# Reshaping a nanobody against the sensory rhodopsin transducer

An isoleucine lies on a strand of the bacterial sensory rhodopsin transducer, an oily side chain two places along from a charged glutamate. That patch and the loops nearby form the site for a 123-residue nanobody.

Target: MTKHGAKIWYFVDGYLPEKIGSGPMEAHEALMILNPNAAAATVLLDFYFENKDPVKGIEVIVGAERVRALRLDHPGDIGDLKIPSLTQYSLRLRSDVDVVAQFGRLDTTQVNMAYYSCAGFCTSSENNEANK

Starting nanobody: QVQLQESGGGLVQAGSSLRLACAATGSTSGIHVMGWYRQAPGKQRGMVAIINTGGSTDYADSVKGRFTISRDNAKNTVYLQMNSLKPEDTATYYCHAELKDLENPDAPIALYWGQGTQVTVSS

Modelled complex:
Amino acid sequence: MTKHGAKIWYFVDGYLPEKIGSGPMEAHEALMILNPNAAAATVLLDFYFENKDPVKGIEVIVGAERVRALRLDHPGDIGDLKIPSLTQYSLRLRSDVDVVAQFGRLDTTQVNMAYYSCAGFCTSSENNEANK
Amino acid sequence: QVQLQESGGGLVQAGSSLRLACAATGSTSGIHVMGWYRQAPGKQRGMVAIINTGGSTDYADSVKGRFTISRDNAKNTVYLQMNSLKPEDTATYYCHAELKDLENPDAPIALYWGQGTQVTVSS
């Protein structure tokens, strides 16, 4: 059986940029989740912060053979969690089926802008250990 | 085994509403996702809307804001409220269910399909 991705992903460098500029490109961060499976993926997001307890268990579902892009600067995409700009956070993704995930940041505070893309860290560990 | 029975399809004029229902019967205790797919002639079958037991949803972009999926977990029934119907919504609508094996979590997720119900939207 061909394995497509992993059930657990970490993206450790969340740091929402300030929304500066009036052009068509808005500063943001996004989590892209690819579900290549014939079954829907139920995904739990856990957010970790420097100075407060984590917010865990934010649920997102991604349909079979679909991609879903979540804006980390849009609370409605992440269970109404509000992440302030210029705040270090990390996230863990837990899925019931194998998915592929990627994280990106567009920073528009300089004229030439900066784009950051991260493949993250994934594990092939057993689901039962992640859920105990 | 799970049996899926759709109802509520039909012929309506553009701008009208329809409500589809799908009841699951049989060995339903492992159902964690239900939803609707559709297939128009000459097109691939595509997701319309899905919902899990916790109420999380995913929709095709073409139906967002017009269609609403809901679920009665006690009755193992999923509903699709289809508002502001357009001719491009014409398709066979298939109920879909996904089951986890509660006694063997390593087993593959089982996928079930209904026989389909026709929705025809005339201009």

Numbering runs sequentially along each chain, with no antibody scheme. Every structure and outcome here comes from computation, and none from measurement. Each variant is built on the working design, the best so far, and compared with it.

At the start, the nanobody's CDR2 loop lies against the target's Glu59, Ile61, Gly63 and Arg68. CDR3 meets the target's Ala38, Ala39, Ala40 and Asp96, while Val33 of CDR1 bridges the two patches.

## 1. Ser56 to Met, Thr57 to Glu, Glu98 to Ile

Introduced into this binder, these swaps are a large setback for predicted binding. Ser56, Thr57 and Glu98 originally hydrogen-bond to the target's Glu59, Arg68 and Ala40 backbone, respectively. The variant has no reliable modelled position, and the blame cannot be divided.

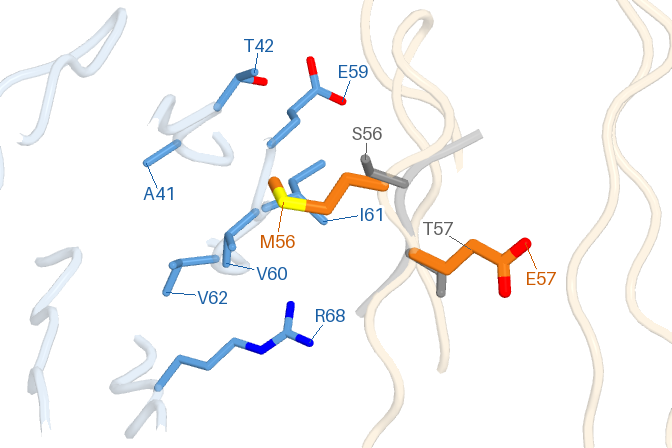
Ser56 to Met and Thr57 to Glu, overlaid on the earlier pose near the target's Glu59, Ile61 and Arg68, with old side chains gray, new ones orange and target residues blue. The close-ups each come from a single predicted structure, whose polar contacts are dashed; the text follows the consensus of the predictions, so the two can differ.

## 2. Thr57 to Arg, Glu98 to Asp, Leu111 to Ser

With these swaps, predicted affinity falls sharply, and no dependable pose emerges. Asp keeps Glu98's charge but may be too short to reach the target's Ala40 backbone. Ser gives up Leu111's greasy surface against the target's Ala38 and Ala39. Either could matter, as could the added arginine.

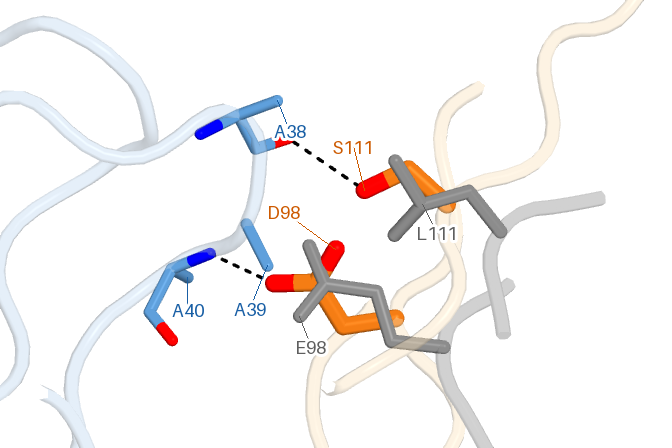
Glu98 to Asp and Leu111 to Ser beside the target's Ala38, Ala39 and Ala40.

## 3. Asn52 to Asp

The Asp52 variant is expected to bind far more weakly than the working design. Asn52 hydrogen-bonds to the target's Glu59 and rests on Ile61. Asp is similar in shape but replaces a hydrogen-bond donor with a negative charge. Repulsion from Glu59 is a likely cause, though no trustworthy pose confirms it.

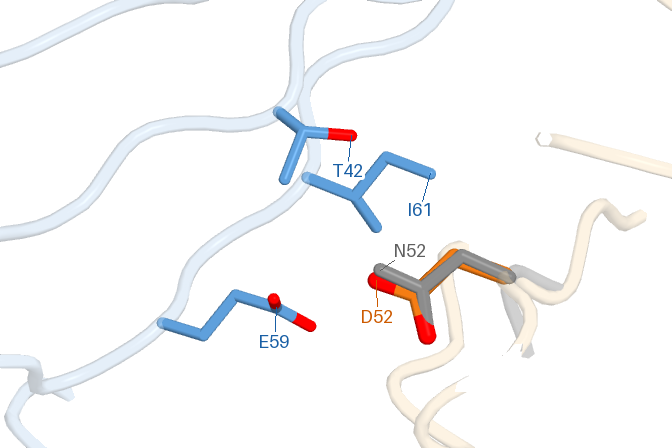
Asn52 to Asp, overlaid on the earlier pose near the target's Thr42, Glu59 and Ile61.

## 4. Lys100 to Arg

This swap is a predicted improvement for binding. Lys100 forms a salt bridge with the target's Asp96. Arg keeps it and adds a hydrogen bond to the target's Ala40 backbone, probably because its broad, forked tip can serve both partners. The binder's Asn52 also gains a hydrogen bond to the target's Thr42. Arg100 joins the working design.

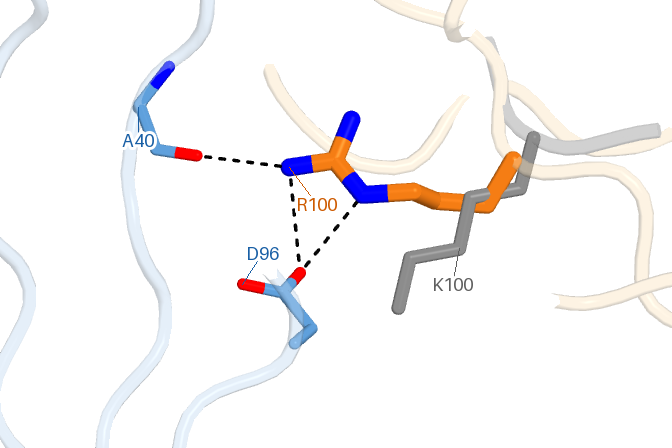
Lys100 to Arg with the target's Ala40 and Asp96.

## 5. Ser56 to Phe, Thr57 to His, Leu111 to Ile

With these three introduced, computed affinity drops steeply, leaving no convincing pose. Ser56 sits against the target's Glu59 and Ile61, where a ring may not fit. Thr57 by now only grazes the target, and Ile reshapes the side chain facing the target's Ala38 and Ala39. No swap is isolated.

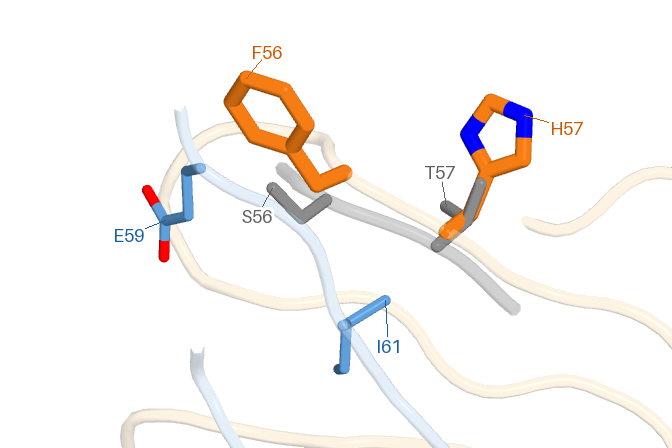
Ser56 to Phe and Thr57 to His near the target's Glu59 and Ile61.

## 6. Ile50 to Met, Gly54 to His, Thr57 to Ile

This variant is predicted to bind much less strongly. Met50 keeps Ile50's contact with the target's Ile61 and adds Ala40, His54 gains a hydrogen bond to the target's Glu59, and Ile57 stays peripheral. The binder's Asn52 slips off Ile61, but the contacts hardly explain so large a drop.

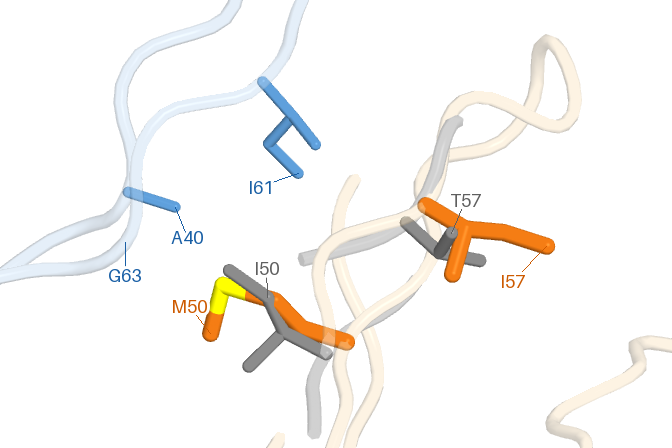
Ile50 to Met and Thr57 to Ile near the target's Ala40, Ile61 and Gly63.

## 7. Val33 to Asp

In the model, this swap is a major setback for binding, and the complex has no settled arrangement. Val33 rests on the target's Ala40. Burying a carboxylate against that methyl group probably strips away its water with little in return.

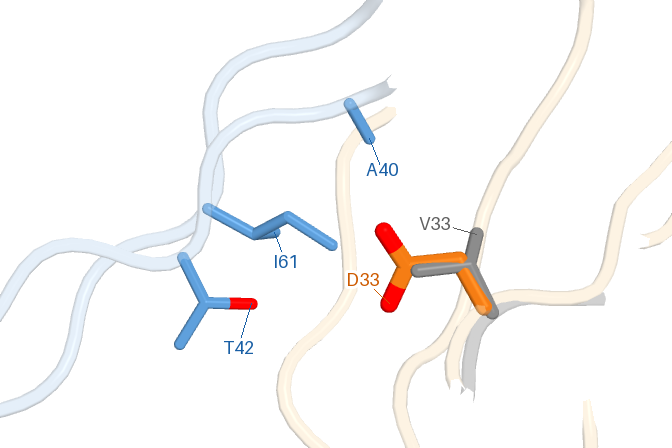
Val33 to Asp, overlaid on the earlier pose near the target's Ala40, Thr42 and Ile61.

## 8. Gly54 to Asp, Glu98 to Tyr, Ile109 to Val

With these swaps in place, predicted affinity falls a long way. Asp54 brings negative charge near the target's Glu59, Tyr98 replaces the carboxylate that bonds to the target's Ala40, and Val109 offers its Ala39 less surface. Without a reliable pose, all remain suspects.

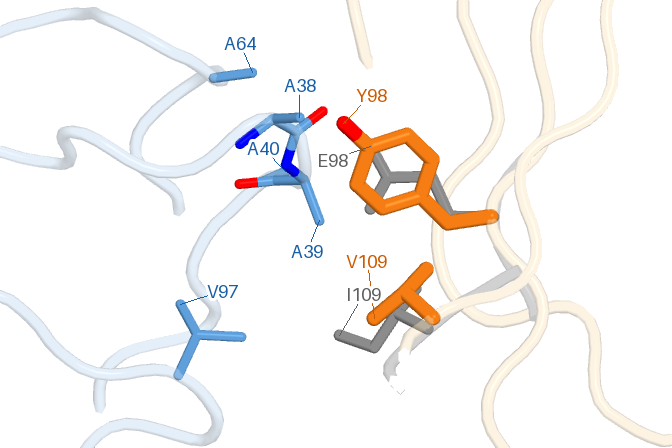
Glu98 to Tyr and Ile109 to Val, overlaid on the earlier pose near the target's Ala38, Ala39, Ala40 and Val97.

## 9. Ile109 to Phe

The Phe109 variant is expected to bind less strongly than the working design. The ring keeps Ile109's contact with the target's Ala39 and also reaches Val97. However, the binder's Arg100 loses its hydrogen bond to Ala40, suggesting that the added bulk disturbs a more valuable contact.

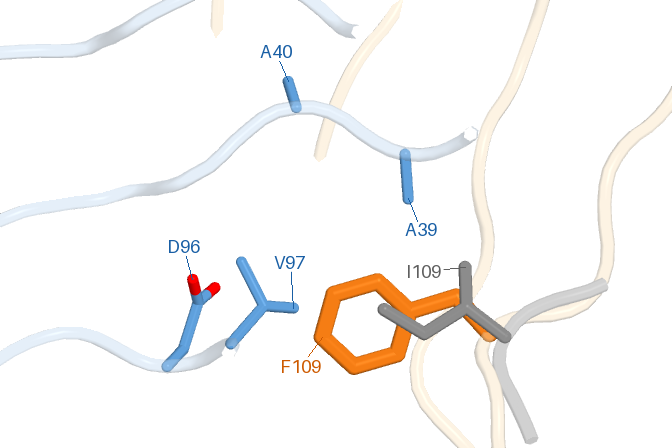
Ile109 to Phe among the target's Ala39, Ala40, Asp96 and Val97.

## 10. Ser56 to Val, Glu98 to Asp, Ile109 to Val

Together, these swaps are a large predicted setback, with no credible pose. They look conservative, yet Val56 cannot make serine's hydrogen bond to the target's Glu59, and both CDR3 side chains shorten beside the target's alanines. Their separate costs are unknown.

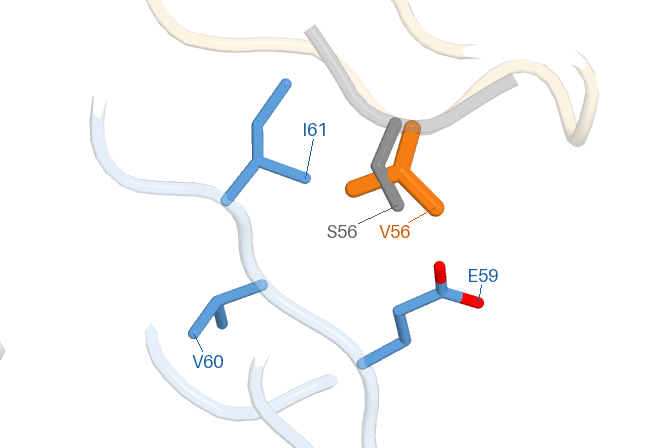
Ser56 to Val beside the target's Glu59, Val60 and Ile61.

## 11. Asn52 to Ser, Ser56 to Ala, Asp58 to Ala

With these swaps, predicted affinity rises. Ser52 keeps the hydrogen bond to the target's Glu59 but leaves Thr42 and Ile61. Ala56 gives up its own bond to Glu59 and nestles against the target's Glu59, Val60 and Ile61. Ala58 loses the bond to the target's Gly63 backbone.

Smaller side chains may let CDR2 fit the strand more closely, though no single swap can take the credit. All three enter the working design.

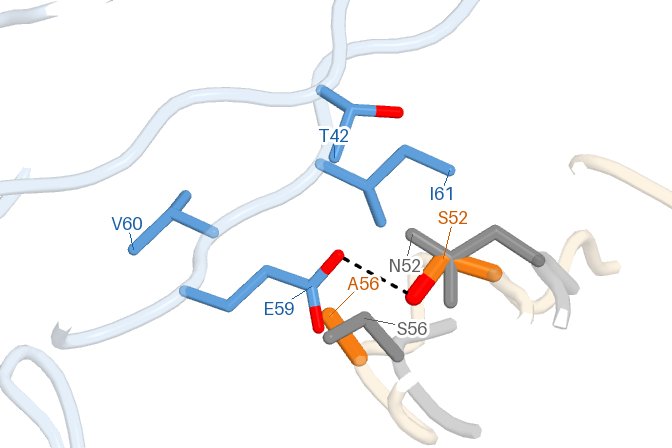
Ser56 to Ala and Asn52 to Ser with the target's Thr42, Glu59, Val60 and Ile61.

## 12. Ala56 to Leu

The Leu56 variant is predicted to bind far more weakly. Leu stays against the target's Glu59 but loses Val60 and Ile61, and the backbone hydrogen bond from the binder's Thr57 to the target's Arg68 disappears. Bulk probably props the loop away, which also fits the variants carrying Met, Phe or Val here.

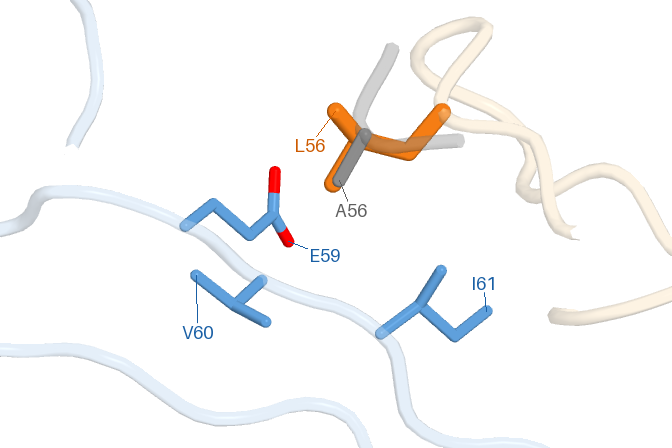
Ala56 to Leu beside the target's Glu59, Val60 and Ile61.

## 13. Ile50 to Met

On its own, this swap is a setback for computed binding. Position 50 moves from the target's Ile61 to Ala40. The binder's Ala58 picks up Ile61, but Val33 loses both Ala40 and Ile61, and Ala56 loses Val60. The longer methionine seems to unsettle its neighbours' packing.

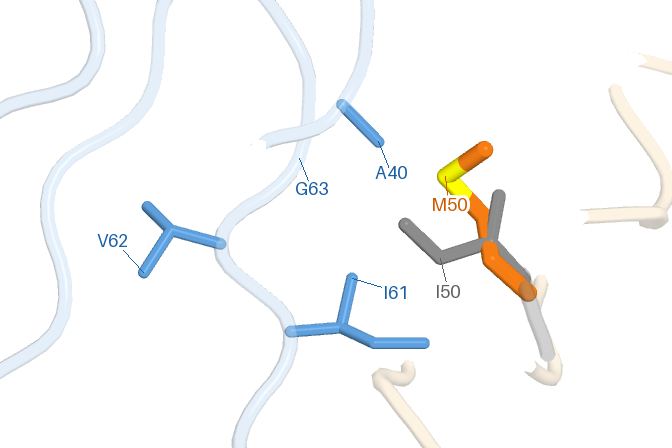
Ile50 to Met near the target's Ala40, Ile61, Val62 and Gly63.

## 14. Glu98 to Phe

With Phe98 introduced, modelled affinity falls heavily and no firm pose remains. Glu98 lies along the target's Ala39 and Ala40 and hydrogen-bonds to the Ala40 backbone. The alanines look hydrophobic, but their backbone probably needs a polar partner with the right reach, consistent with the earlier Ile, Asp and Tyr variants.

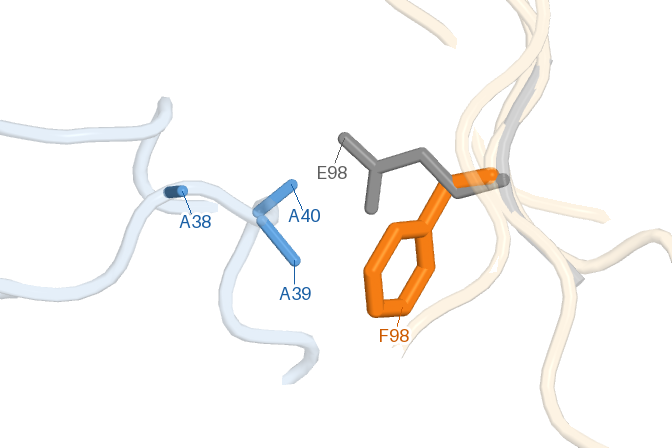
Glu98 to Phe, overlaid on the earlier pose near the target's Ala38, Ala39 and Ala40.

## 15. Arg100 to Trp

The Trp100 variant is expected to bind much less strongly, and its placement is uncertain. Arg100 links the target's Asp96 and Ala40 backbone. A rigid, uncharged indole cannot form the salt bridge, which likely explains part of the loss.

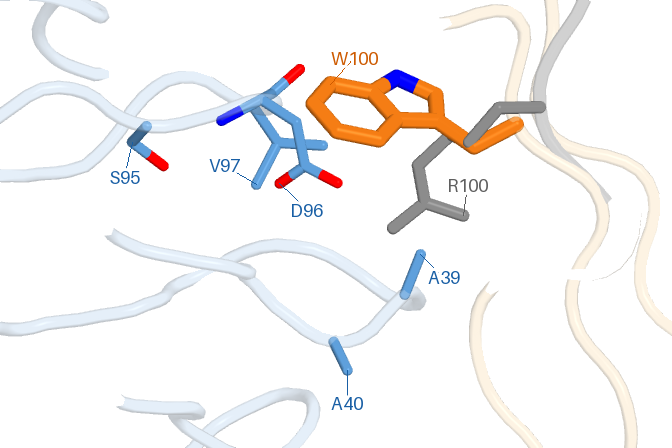
Arg100 to Trp, overlaid on the earlier pose near the target's Ala40, Asp96 and Val97.

## 16. Val33 to His, Glu98 to Lys, Arg100 to Pro

These swaps amount to a severe predicted setback, without a dependable pose. All three original residues touch the target's Ala40. His33 is larger and more polar, Lys98 reverses a charge, and Pro100 cannot pair with the target's Asp96. Any could be responsible.

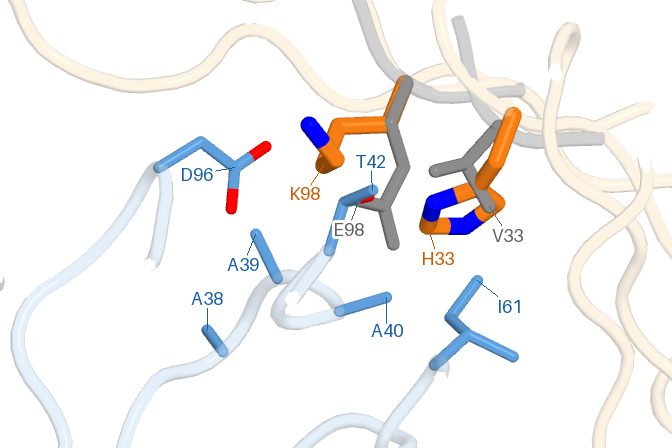
Glu98 to Lys and Val33 to His, overlaid on the earlier pose near the target's Ala39, Ala40, Ile61 and Asp96.

## The final design

The best design is variant 11, carrying Asn52 to Ser, Ser56 to Ala, Asp58 to Ala and Lys100 to Arg. Its predicted binding is far better than the starting nanobody's, though confidence in the modelled interface is only moderate.

Final nanobody: QVQLQESGGGLVQAGSSLRLACAATGSTSGIHVMGWYRQAPGKQRGMVAIISTGGATAYADSVKGRFTISRDNAKNTVYLQMNSLKPEDTATYYCHAELRDLENPDAPIALYWGQGTQVTVSS

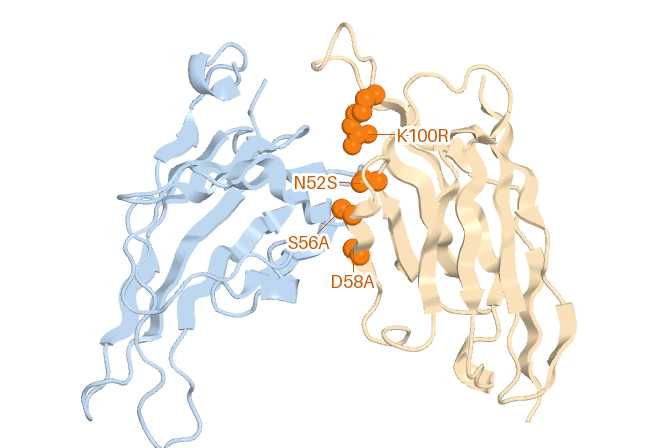
The final complex, with the target pale blue, the binder pale orange and the changed side chains as orange spheres.

## What this target wants

Along the target's Glu59 to Ile61 strand, the predictions favor a compact CDR2: a neutral hydrogen-bond donor at binder position 52, a tiny side chain at 56, and Thr57's backbone within reach of the target's Arg68. Ala58 is part of that arrangement but is never tested alone. The binder's Val33 and Ile50 supply modest hydrophobic cover for Ile61.

At the target's alanine loop, they favor Glu98 and Arg100 bonding to the Ala40 backbone. Arg100 also pairs with the target's Asp96, which the binder's His32 hydrogen-bonds as well. Ile109 and Leu111 cover the alanines.

The predictions argue against negative charge at binder positions 33 and 52, bulk at 56, methionine at 50, and aromatic rings at 98, 100 and 109. They reward close fit over simply adding contacts.